# Side-chain replacements in a minibinder for a MobA-like protein

The target is the MobA-like NTP transferase domain-containing protein from Micrococcales.

Target sequence: MSHKRYVIMANGRGTRWGSHLGIPKQLIEIEGETLLRRIVRQVSQFDPTAEVVISSGDPRHETEGAVRYVPLRNEIELDRFVEELITNNTCFLYGDTYYSDEAIRIIVRAASQGVAFFGDERSIVGVSCHDESLFRHHLQNVRDAFAARQIENCIGWQVYQSFVGRLFDDIEIGDYFVRLDERMTCGFNSPEDLRKFIDVMGRDFDVSASN

Starting binder sequence: MDEIEEFMEEMWQEFMSMAIDLYEKIKRGDVTQKDQREFIRESFKIREKLRDEFEEEYDEDDEDYDEVLDQLAELFKEMNKIAFRITQLFERRR

Folding the sequences together gives this model.
Amino acid sequence: MSHKRYVIMANGRGTRWGSHLGIPKQLIEIEGETLLRRIVRQVSQFDPTAEVVISSGDPRHETEGAVRYVPLRNEIELDRFVEELITNNTCFLYGDTYYSDEAIRIIVRAASQGVAFFGDERSIVGVSCHDESLFRHHLQNVRDAFAARQIENCIGWQVYQSFVGRLFDDIEIGDYFVRLDERMTCGFNSPEDLRKFIDVMGRDFDVSASN
Amino acid sequence: MDEIEEFMEEMWQEFMSMAIDLYEKIKRGDVTQKDQREFIRESFKIREKLRDEFEEEYDEDDEDYDEVLDQLAELFKEMNKIAFRITQLFERRR
């Protein structure tokens, strides 16, 4: 049985969110916790012996309960799937995403023999790998296609599309994809996403963007 | 129990030796990002050894499974605390 590792991906290249608000989006606070702190707490709650890693070159992402790792590569978006951290039991989570407790529970406890993708048609919010060789193969396939200019994006969607043997412009989900209810997660890509989250969820949460 | 406890102590001492070595490099101003990466990656290997040993000797049917699992979790929490503090020192000394 392989050691369970969770990699919270927080090494994005752009500063669009942080530059506009003066803070990185991973440091938005919900009920007194940053998104990173919240994810670390949630993973540790459901898997107490988990190895929790935050992949980031930003020292502001230091979070108690996790170990920060600075990736060797950060040249393209695909590099967020940090190759030197992949094992036969590695789960990637997104550091700019709000997860409900139920979402993390589903992701943490999902049984898989290969690779599973979590989310819905709007976004992938988790990728669990139980077959290192297979996952690396599809990462390389996407890397090669991107380098050859056959695709314009090299994010989780292209990895999923490679996995299921679909054309890279096909966003239909099916096999290897575990659908999460749309209310279980929320990504913060812009200030408008934060306002929408507050409007929908704010009655049950104390949400702030700290300086 | 005694065997896993001895292994946990051995792995803790190996982790602390690496942590002290990195700390001394930080104090001297003789530390690089590569040194910090190596420390973190080697600490991952220690955790893998601990989990592998635990899983080889215990399953969910063993009477002390939960007790030993709790001990392992607590050891990992202590390793996390040290790694966090050393990384903070590393960032402030660069």

Every structure and binding outcome here is computed, and none is measured.

## Round 1: isoleucine 40 to tryptophan

Q: How does the much bulkier tryptophan fare in the binder's second helix?

A: It is predicted to diminish binding sharply, and the parent sequence stays. Binder Ile40 rests against Val67 and Tyr69 on a target strand. The variant has no reliable pose, possibly because the indole is too large for that spot.

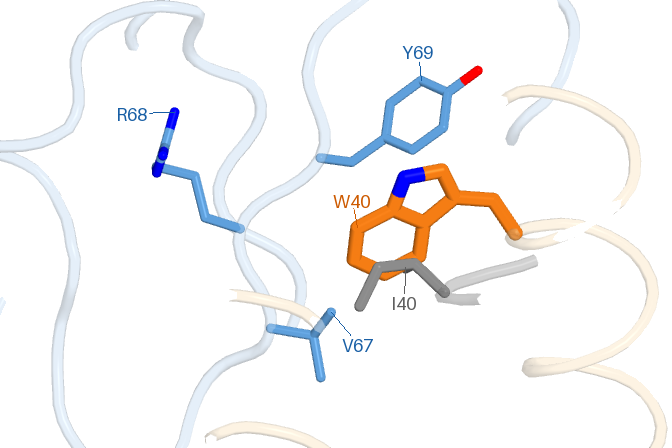
Binder isoleucine 40 to tryptophan near target Val67, Arg68 and Tyr69, with the old side chain gray, the new one orange and target residues blue. Dashes in these pictures mark polar contacts in a single prediction; some don't hold up in repeat predictions, and the text doesn't count them.

## Round 2: glutamate 48 to threonine, asparagine 80 to histidine

Q: What follows from these replacements in the second and third helices?

A: The variant is far less likely to bind, by the model, and is dropped. In the parent sequence, Glu48 lies against target His3, and Asn80 hydrogen-bonds to the backbone of target Gly65. Threonine may be too short or histidine too bulky, but no dependable structure emerges and their effects cannot be separated.

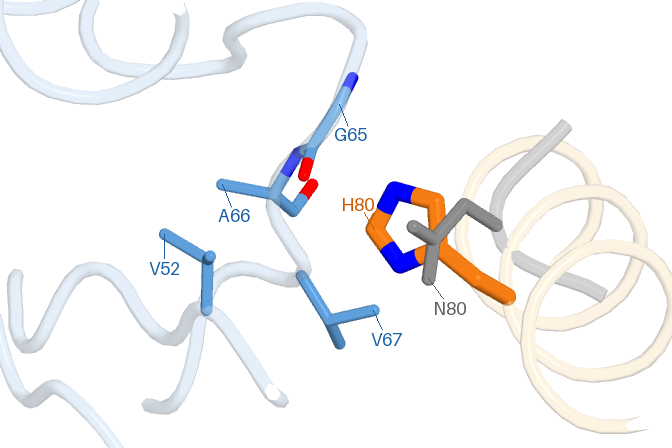
Binder asparagine 80 to histidine, with target Gly65, Ala66 and Val67.

## Round 3: threonine 87 to tyrosine

Q: What does an aromatic ring do here, late in the third helix?

A: Tyrosine is predicted to destabilize the complex severely and is not kept. Binder Thr87 sits against Glu62 in a target loop. The ring may crowd this site, though the variant's placement is too uncertain to tell.

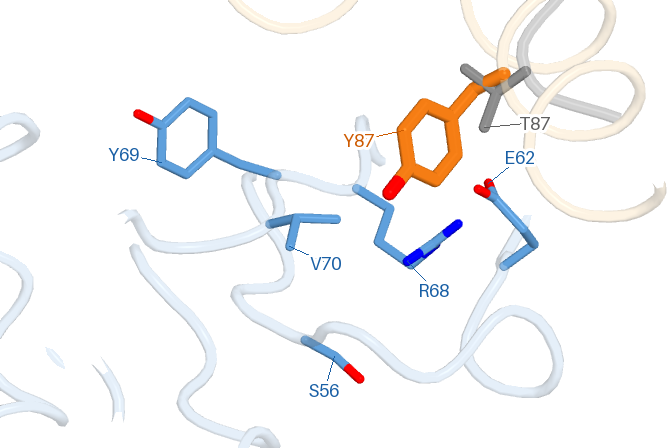
Binder threonine 87 to tyrosine, overlaid on the parent's pose, with target Glu62, Arg68 and Tyr69.

## Round 4: threonine 87 to serine, glutamine 88 to leucine

Q: How do these neighboring third-helix replacements compare with the parent sequence?

A: Together they are predicted to boost binding greatly, and both enter the parent sequence. Ser87 hydrogen-bonds to target Glu62, which threonine only leaned against. Leu88 grazes the same glutamate, whereas glutamine had no lasting contact. Binder Arg51 also gains a hydrogen bond to target Thr49. A small hydroxyl side chain plausibly suits the carboxylate, but neither replacement is tested alone.

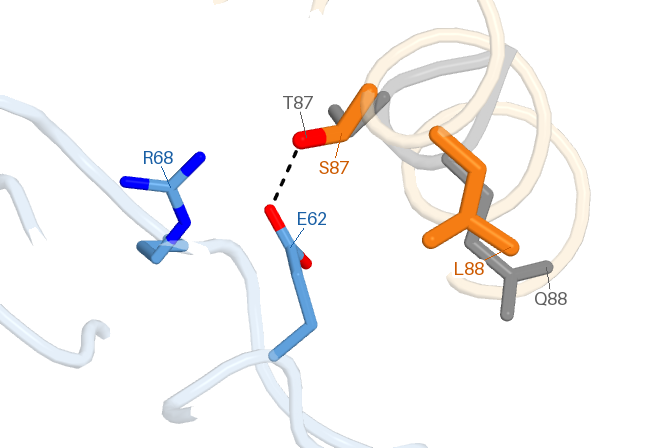
Binder threonine 87 to serine and glutamine 88 to leucine, with target Glu62 and Arg68.

## Round 5: glutamine 33 to tryptophan

Q: What is the effect of tryptophan early in the second helix?

A: The replacement is computed to be unfavorable, so Gln33 remains. Both side chains lie against target Val70. The larger ring finds no new partner, and the contacts do not explain the decline.

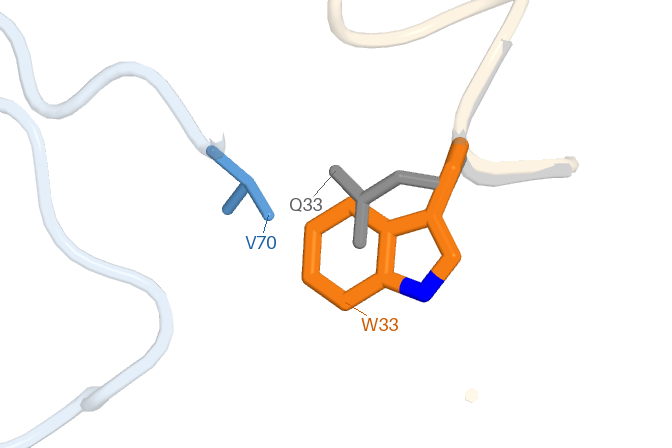
Binder glutamine 33 to tryptophan, with target Val70.

## Round 6: leucine 72 to methionine, phenylalanine 84 to tyrosine

Q: What do these two conservative replacements in the third helix do?

A: Predicted binding is essentially unchanged, and the parent sequence stands. Binder Met72 settles against target Thr49, which leucine only brushed. Tyr84 keeps phenylalanine's contacts with target Glu62 and Thr63 and adds Glu64. More contact does not necessarily mean a better design.

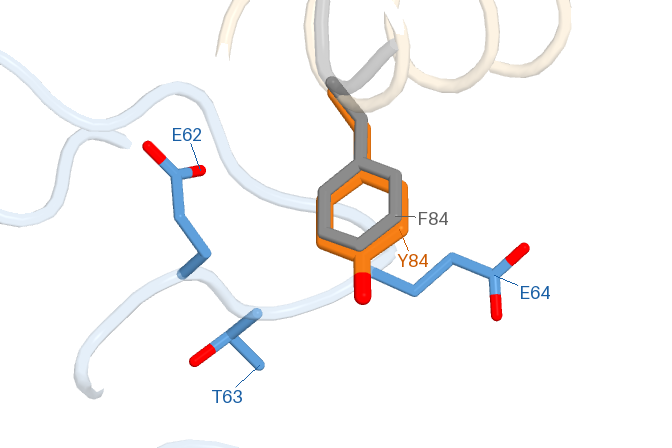
Binder phenylalanine 84 to tyrosine, with target Glu62, Thr63 and Glu64.

## Round 7: isoleucine 40 to glycine, arginine 51 to isoleucine

Q: How does the model respond to this pair in the second helix?

A: The variant is predicted to bind far more weakly and is set aside. Glycine removes the side chain that covers target Val67 and Tyr69, and it tends to loosen helices. Isoleucine cannot make the hydrogen bond to target Thr49 formed by Arg51, which also touches target His3. No trustworthy pose results, and either replacement could be responsible.

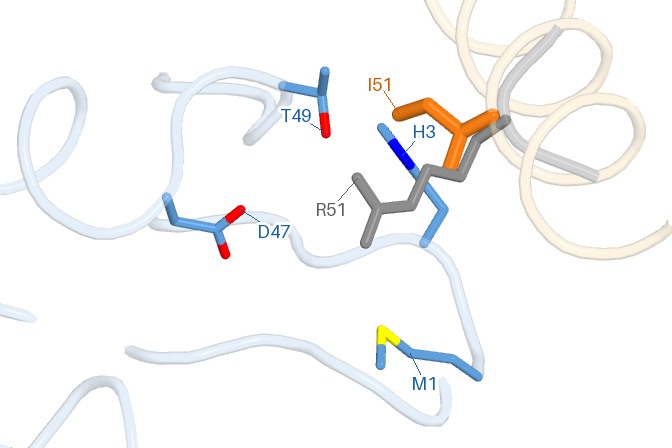
Binder arginine 51 to isoleucine, overlaid on the parent's pose, with target Met1, His3 and Thr49.

## Round 8: phenylalanine 44 to valine

Q: How does a smaller hydrophobic residue compare in the middle of the second helix?

A: Valine is computed to be highly unfavorable, and Phe44 stays. That ring spans target Arg5, Glu51, Val53, Val67 and Leu85. The variant cannot be placed with confidence, probably because a short, branched side chain leaves this broad patch uncovered.

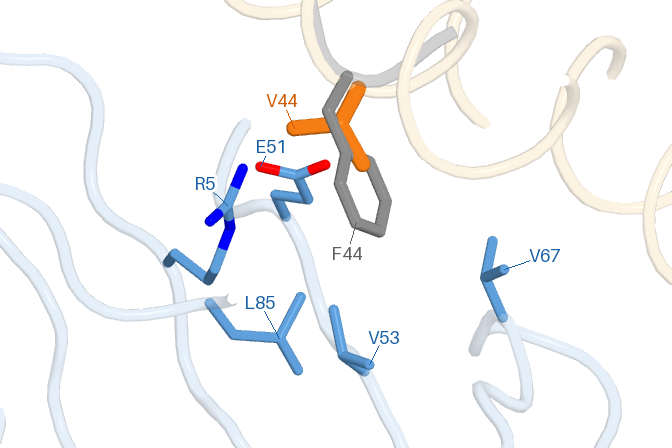
Binder phenylalanine 44 to valine, overlaid on the parent's pose, with target Arg5, Glu51, Val53, Val67 and Leu85.

## Round 9: arginine 37 to asparagine

Q: What happens when this second-helix side chain becomes short and neutral?

A: The variant is about as likely to bind, by the model, and is not adopted. Asn37 retains contact with target Tyr69 and a hydrogen bond to the Val70 backbone, but loses arginine's contact with target Leu72 and its bond to the Pro71 backbone. Binder Phe44 leaves target Leu85, while binder Arg41 gains a hydrogen bond to Tyr69 that may compensate.

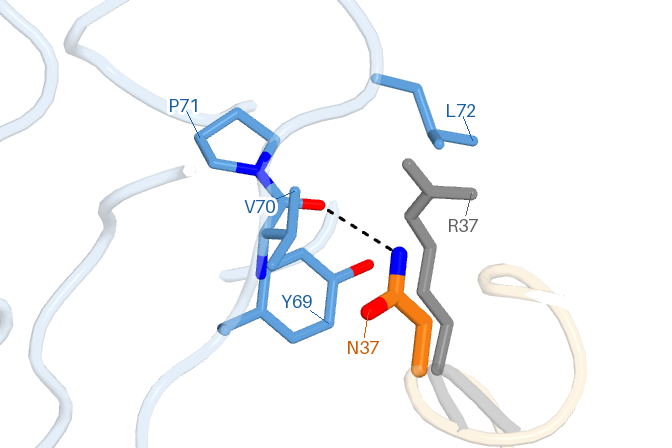
Binder arginine 37 to asparagine, with target Tyr69, Val70, Pro71 and Leu72.

## Round 10: phenylalanine 84 to tyrosine

Q: What does this third-helix replacement do on its own?

A: It is predicted to stabilize the complex and joins the parent sequence. The ring again extends its contacts from target Glu62 and Thr63 to Glu64, and its hydroxyl plausibly suits this polar loop. By inference, binder Met72 offset the benefit in round 6.

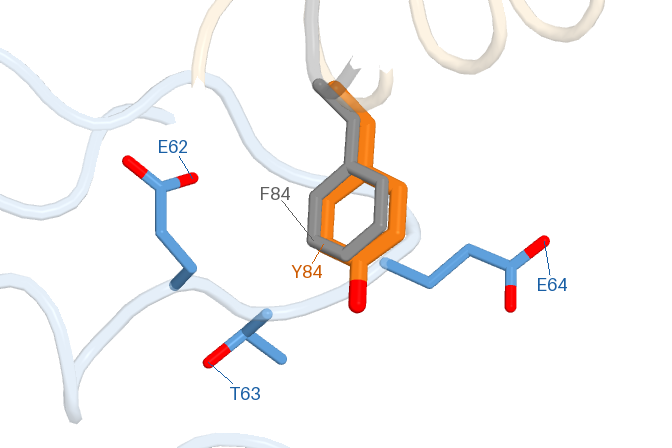
Binder phenylalanine 84 to tyrosine, with target Glu62, Thr63 and Glu64.

## Round 11: serine 87 to phenylalanine

Q: How does a nonpolar ring compare with serine in the third helix?

A: Phenylalanine is predicted to diminish binding, so serine is retained. The ring lies against target Glu62 and Val67 but cannot form serine's hydrogen bond to Glu62. Binder Glu91 also comes close to that like-charged residue. Binder Arg51 picks up target Glu51 and the Thr49 backbone, apparently without making up the loss.

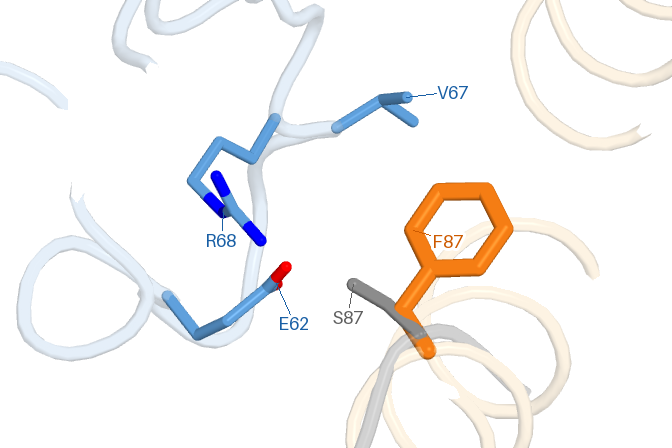
Binder serine 87 to phenylalanine, with target Glu62, Val67 and Arg68.

## Round 12: serine 87 to valine

Q: And what about a compact nonpolar side chain at the same position?

A: The complex is predicted to be greatly destabilized, and Ser87 stays. Valine has no hydroxyl for target Glu62, and no credible pose is found. It fares worse than the larger phenylalanine, so size alone is not the explanation. Tyrosine's result suggests that a hydroxyl alone is not enough either, and that it must be held at the right distance.

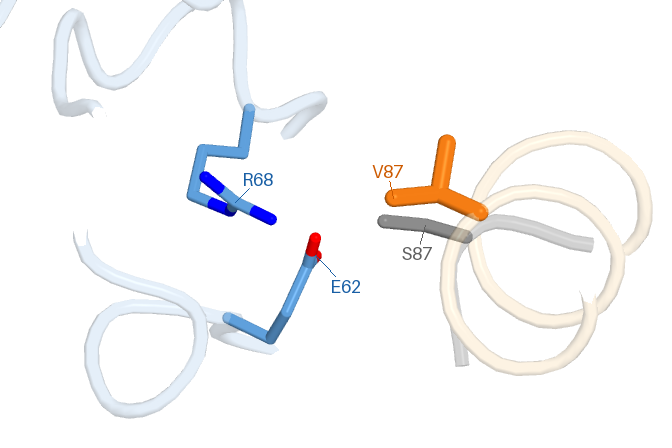
Binder serine 87 to valine, with target Glu62 and Arg68.

## Round 13: asparagine 80 to threonine

Q: How does threonine fare midway along the third helix?

A: The variant is predicted to bind more tightly and becomes the parent sequence. Asparagine's hydrogen bond to the target Gly65 backbone gives way to close contact with Gly65 and Ala66. A snug fit against these small loop residues may be worth more than that bond. The gain comes even though binder Leu72 loses target Thr49 and binder Glu91 approaches target Glu62.

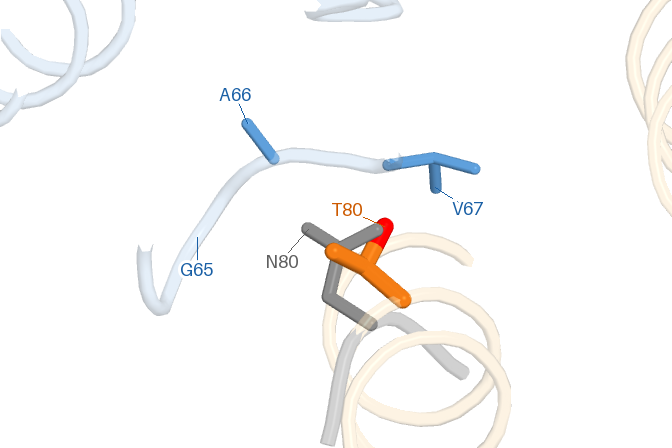
Binder asparagine 80 to threonine, with target Gly65, Ala66 and Val67.

## Round 14: phenylalanine 44 to histidine, glutamate 91 to aspartate

Q: What comes of pairing these replacements in the second and third helices?

A: The design is more likely to bind, by the model, and both are carried forward. His44 keeps a ring against target Arg5 and Glu51, giving up Val53 but hydrogen-bonding to Glu51. Asp91 preserves the contact with target Pro59 and the salt bridge to Arg68, and now touches the like-charged Glu62. Binder Asp52 gains a hydrogen bond to the target Met1 backbone, while binder Arg37 loses its bond to Pro71. The polar ring seems suited to its charged neighbors, but credit cannot be assigned to either replacement.

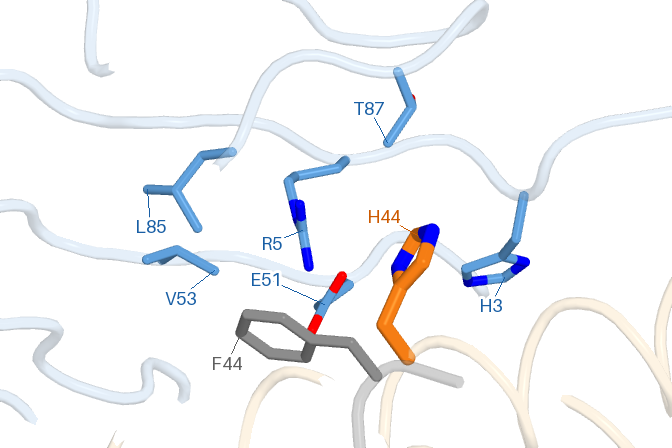
Binder phenylalanine 44 to histidine, with target Arg5, Glu51 and Val53.

## Round 15: glutamine 36 to glycine, leucine 88 to histidine

Q: What is the result of these changes, again in the second and third helices?

A: They are predicted to diminish binding drastically, and neither is kept. In the parent sequence, Gln36 only skims target Arg68, while Leu88 rests on target Glu62. Glycine may weaken the helix, or histidine may fit poorly. Without a reliable pose, the cause remains open.

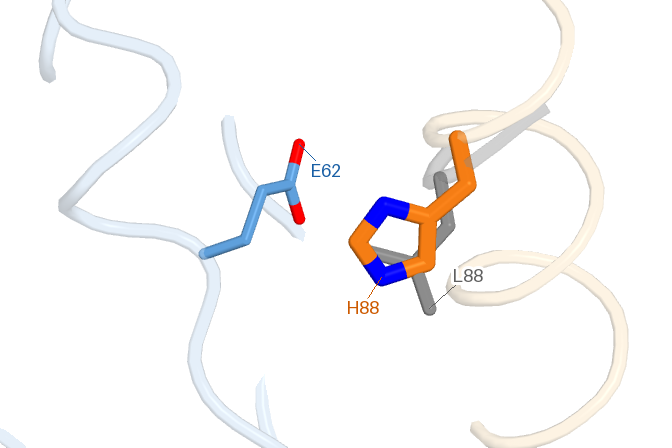
Binder leucine 88 to histidine, with target Glu62.

## Round 16: arginine 28 to serine, histidine 44 to phenylalanine

Q: What happens when phenylalanine returns alongside a first-helix replacement?

A: The pair is computed to be roughly neutral, so the parent sequence holds. Neither residue at binder position 28 makes a lasting target contact. Phe44 trades the hydrogen bond to target Glu51 for contact with Val53 and Leu85. Binder Arg37 regains the target Pro71 backbone and binder Arg41 meets target Tyr69, while binder Asp52 loses target Met1. Either ring appears to serve, which hints that Asp91 contributed in round 14.

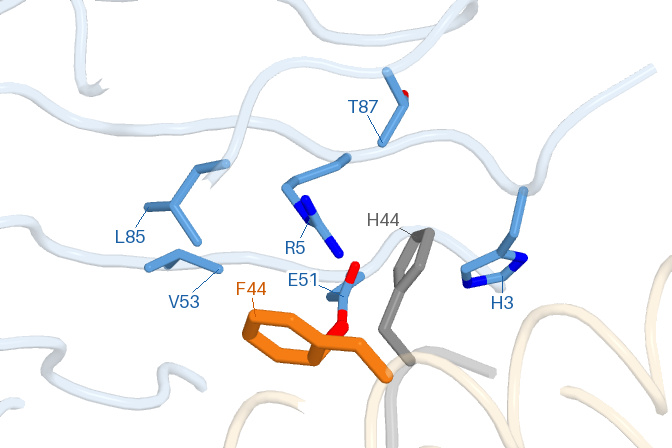
Binder histidine 44 to phenylalanine, with target Arg5, Glu51, Val53 and Leu85.

## The resulting design

The best design overall comes from round 14. It carries His44, Thr80, Tyr84, Ser87, Leu88 and Asp91, and is predicted to bind far more tightly than the starting binder, with a confidently modelled interface.

Final binder sequence: MDEIEEFMEEMWQEFMSMAIDLYEKIKRGDVTQKDQREFIRESHKIREKLRDEFEEEYDEDDEDYDEVLDQLAELFKEMTKIAYRISLLFDRRR

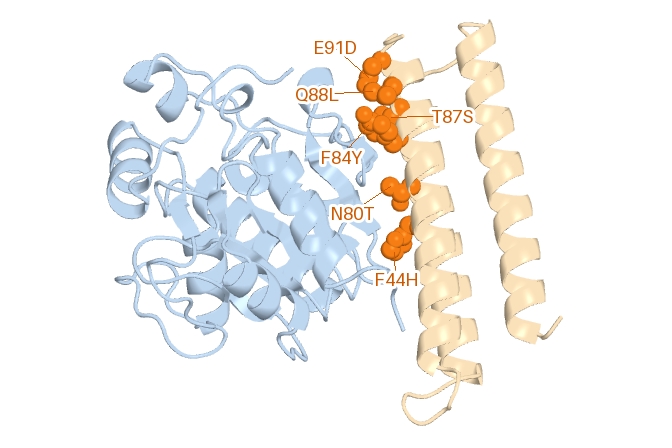
The whole final complex, with the target pale blue, the binder pale orange and side chains that differ from the start as orange spheres.

## What this target wants from a binder

On the binder's second helix, the predictions favor a medium-sized hydrophobic residue, Ile40, against target Val67 and Tyr69, and a histidine or phenylalanine ring at 44 over target Arg5 and Glu51. Position 37 accepts arginine or asparagine, both of which bond to the target Val70 backbone. Binder Glu48, Arg51, Asp52 and Glu55 line the target's N-terminus, though none is tested alone.

On the third helix, the predictions favor compact Thr80 against target Gly65 and Ala66, Tyr84 along target Glu62 to Glu64, and Ser87, accompanied by Leu88, bonding to Glu62. An acidic residue at 91 pairs with target Arg68.

They disfavor tryptophan at binder positions 33 and 40, valine at 44, and tyrosine, phenylalanine or valine at 87. Glycine in the second helix is also suspect, although it appears only in paired replacements.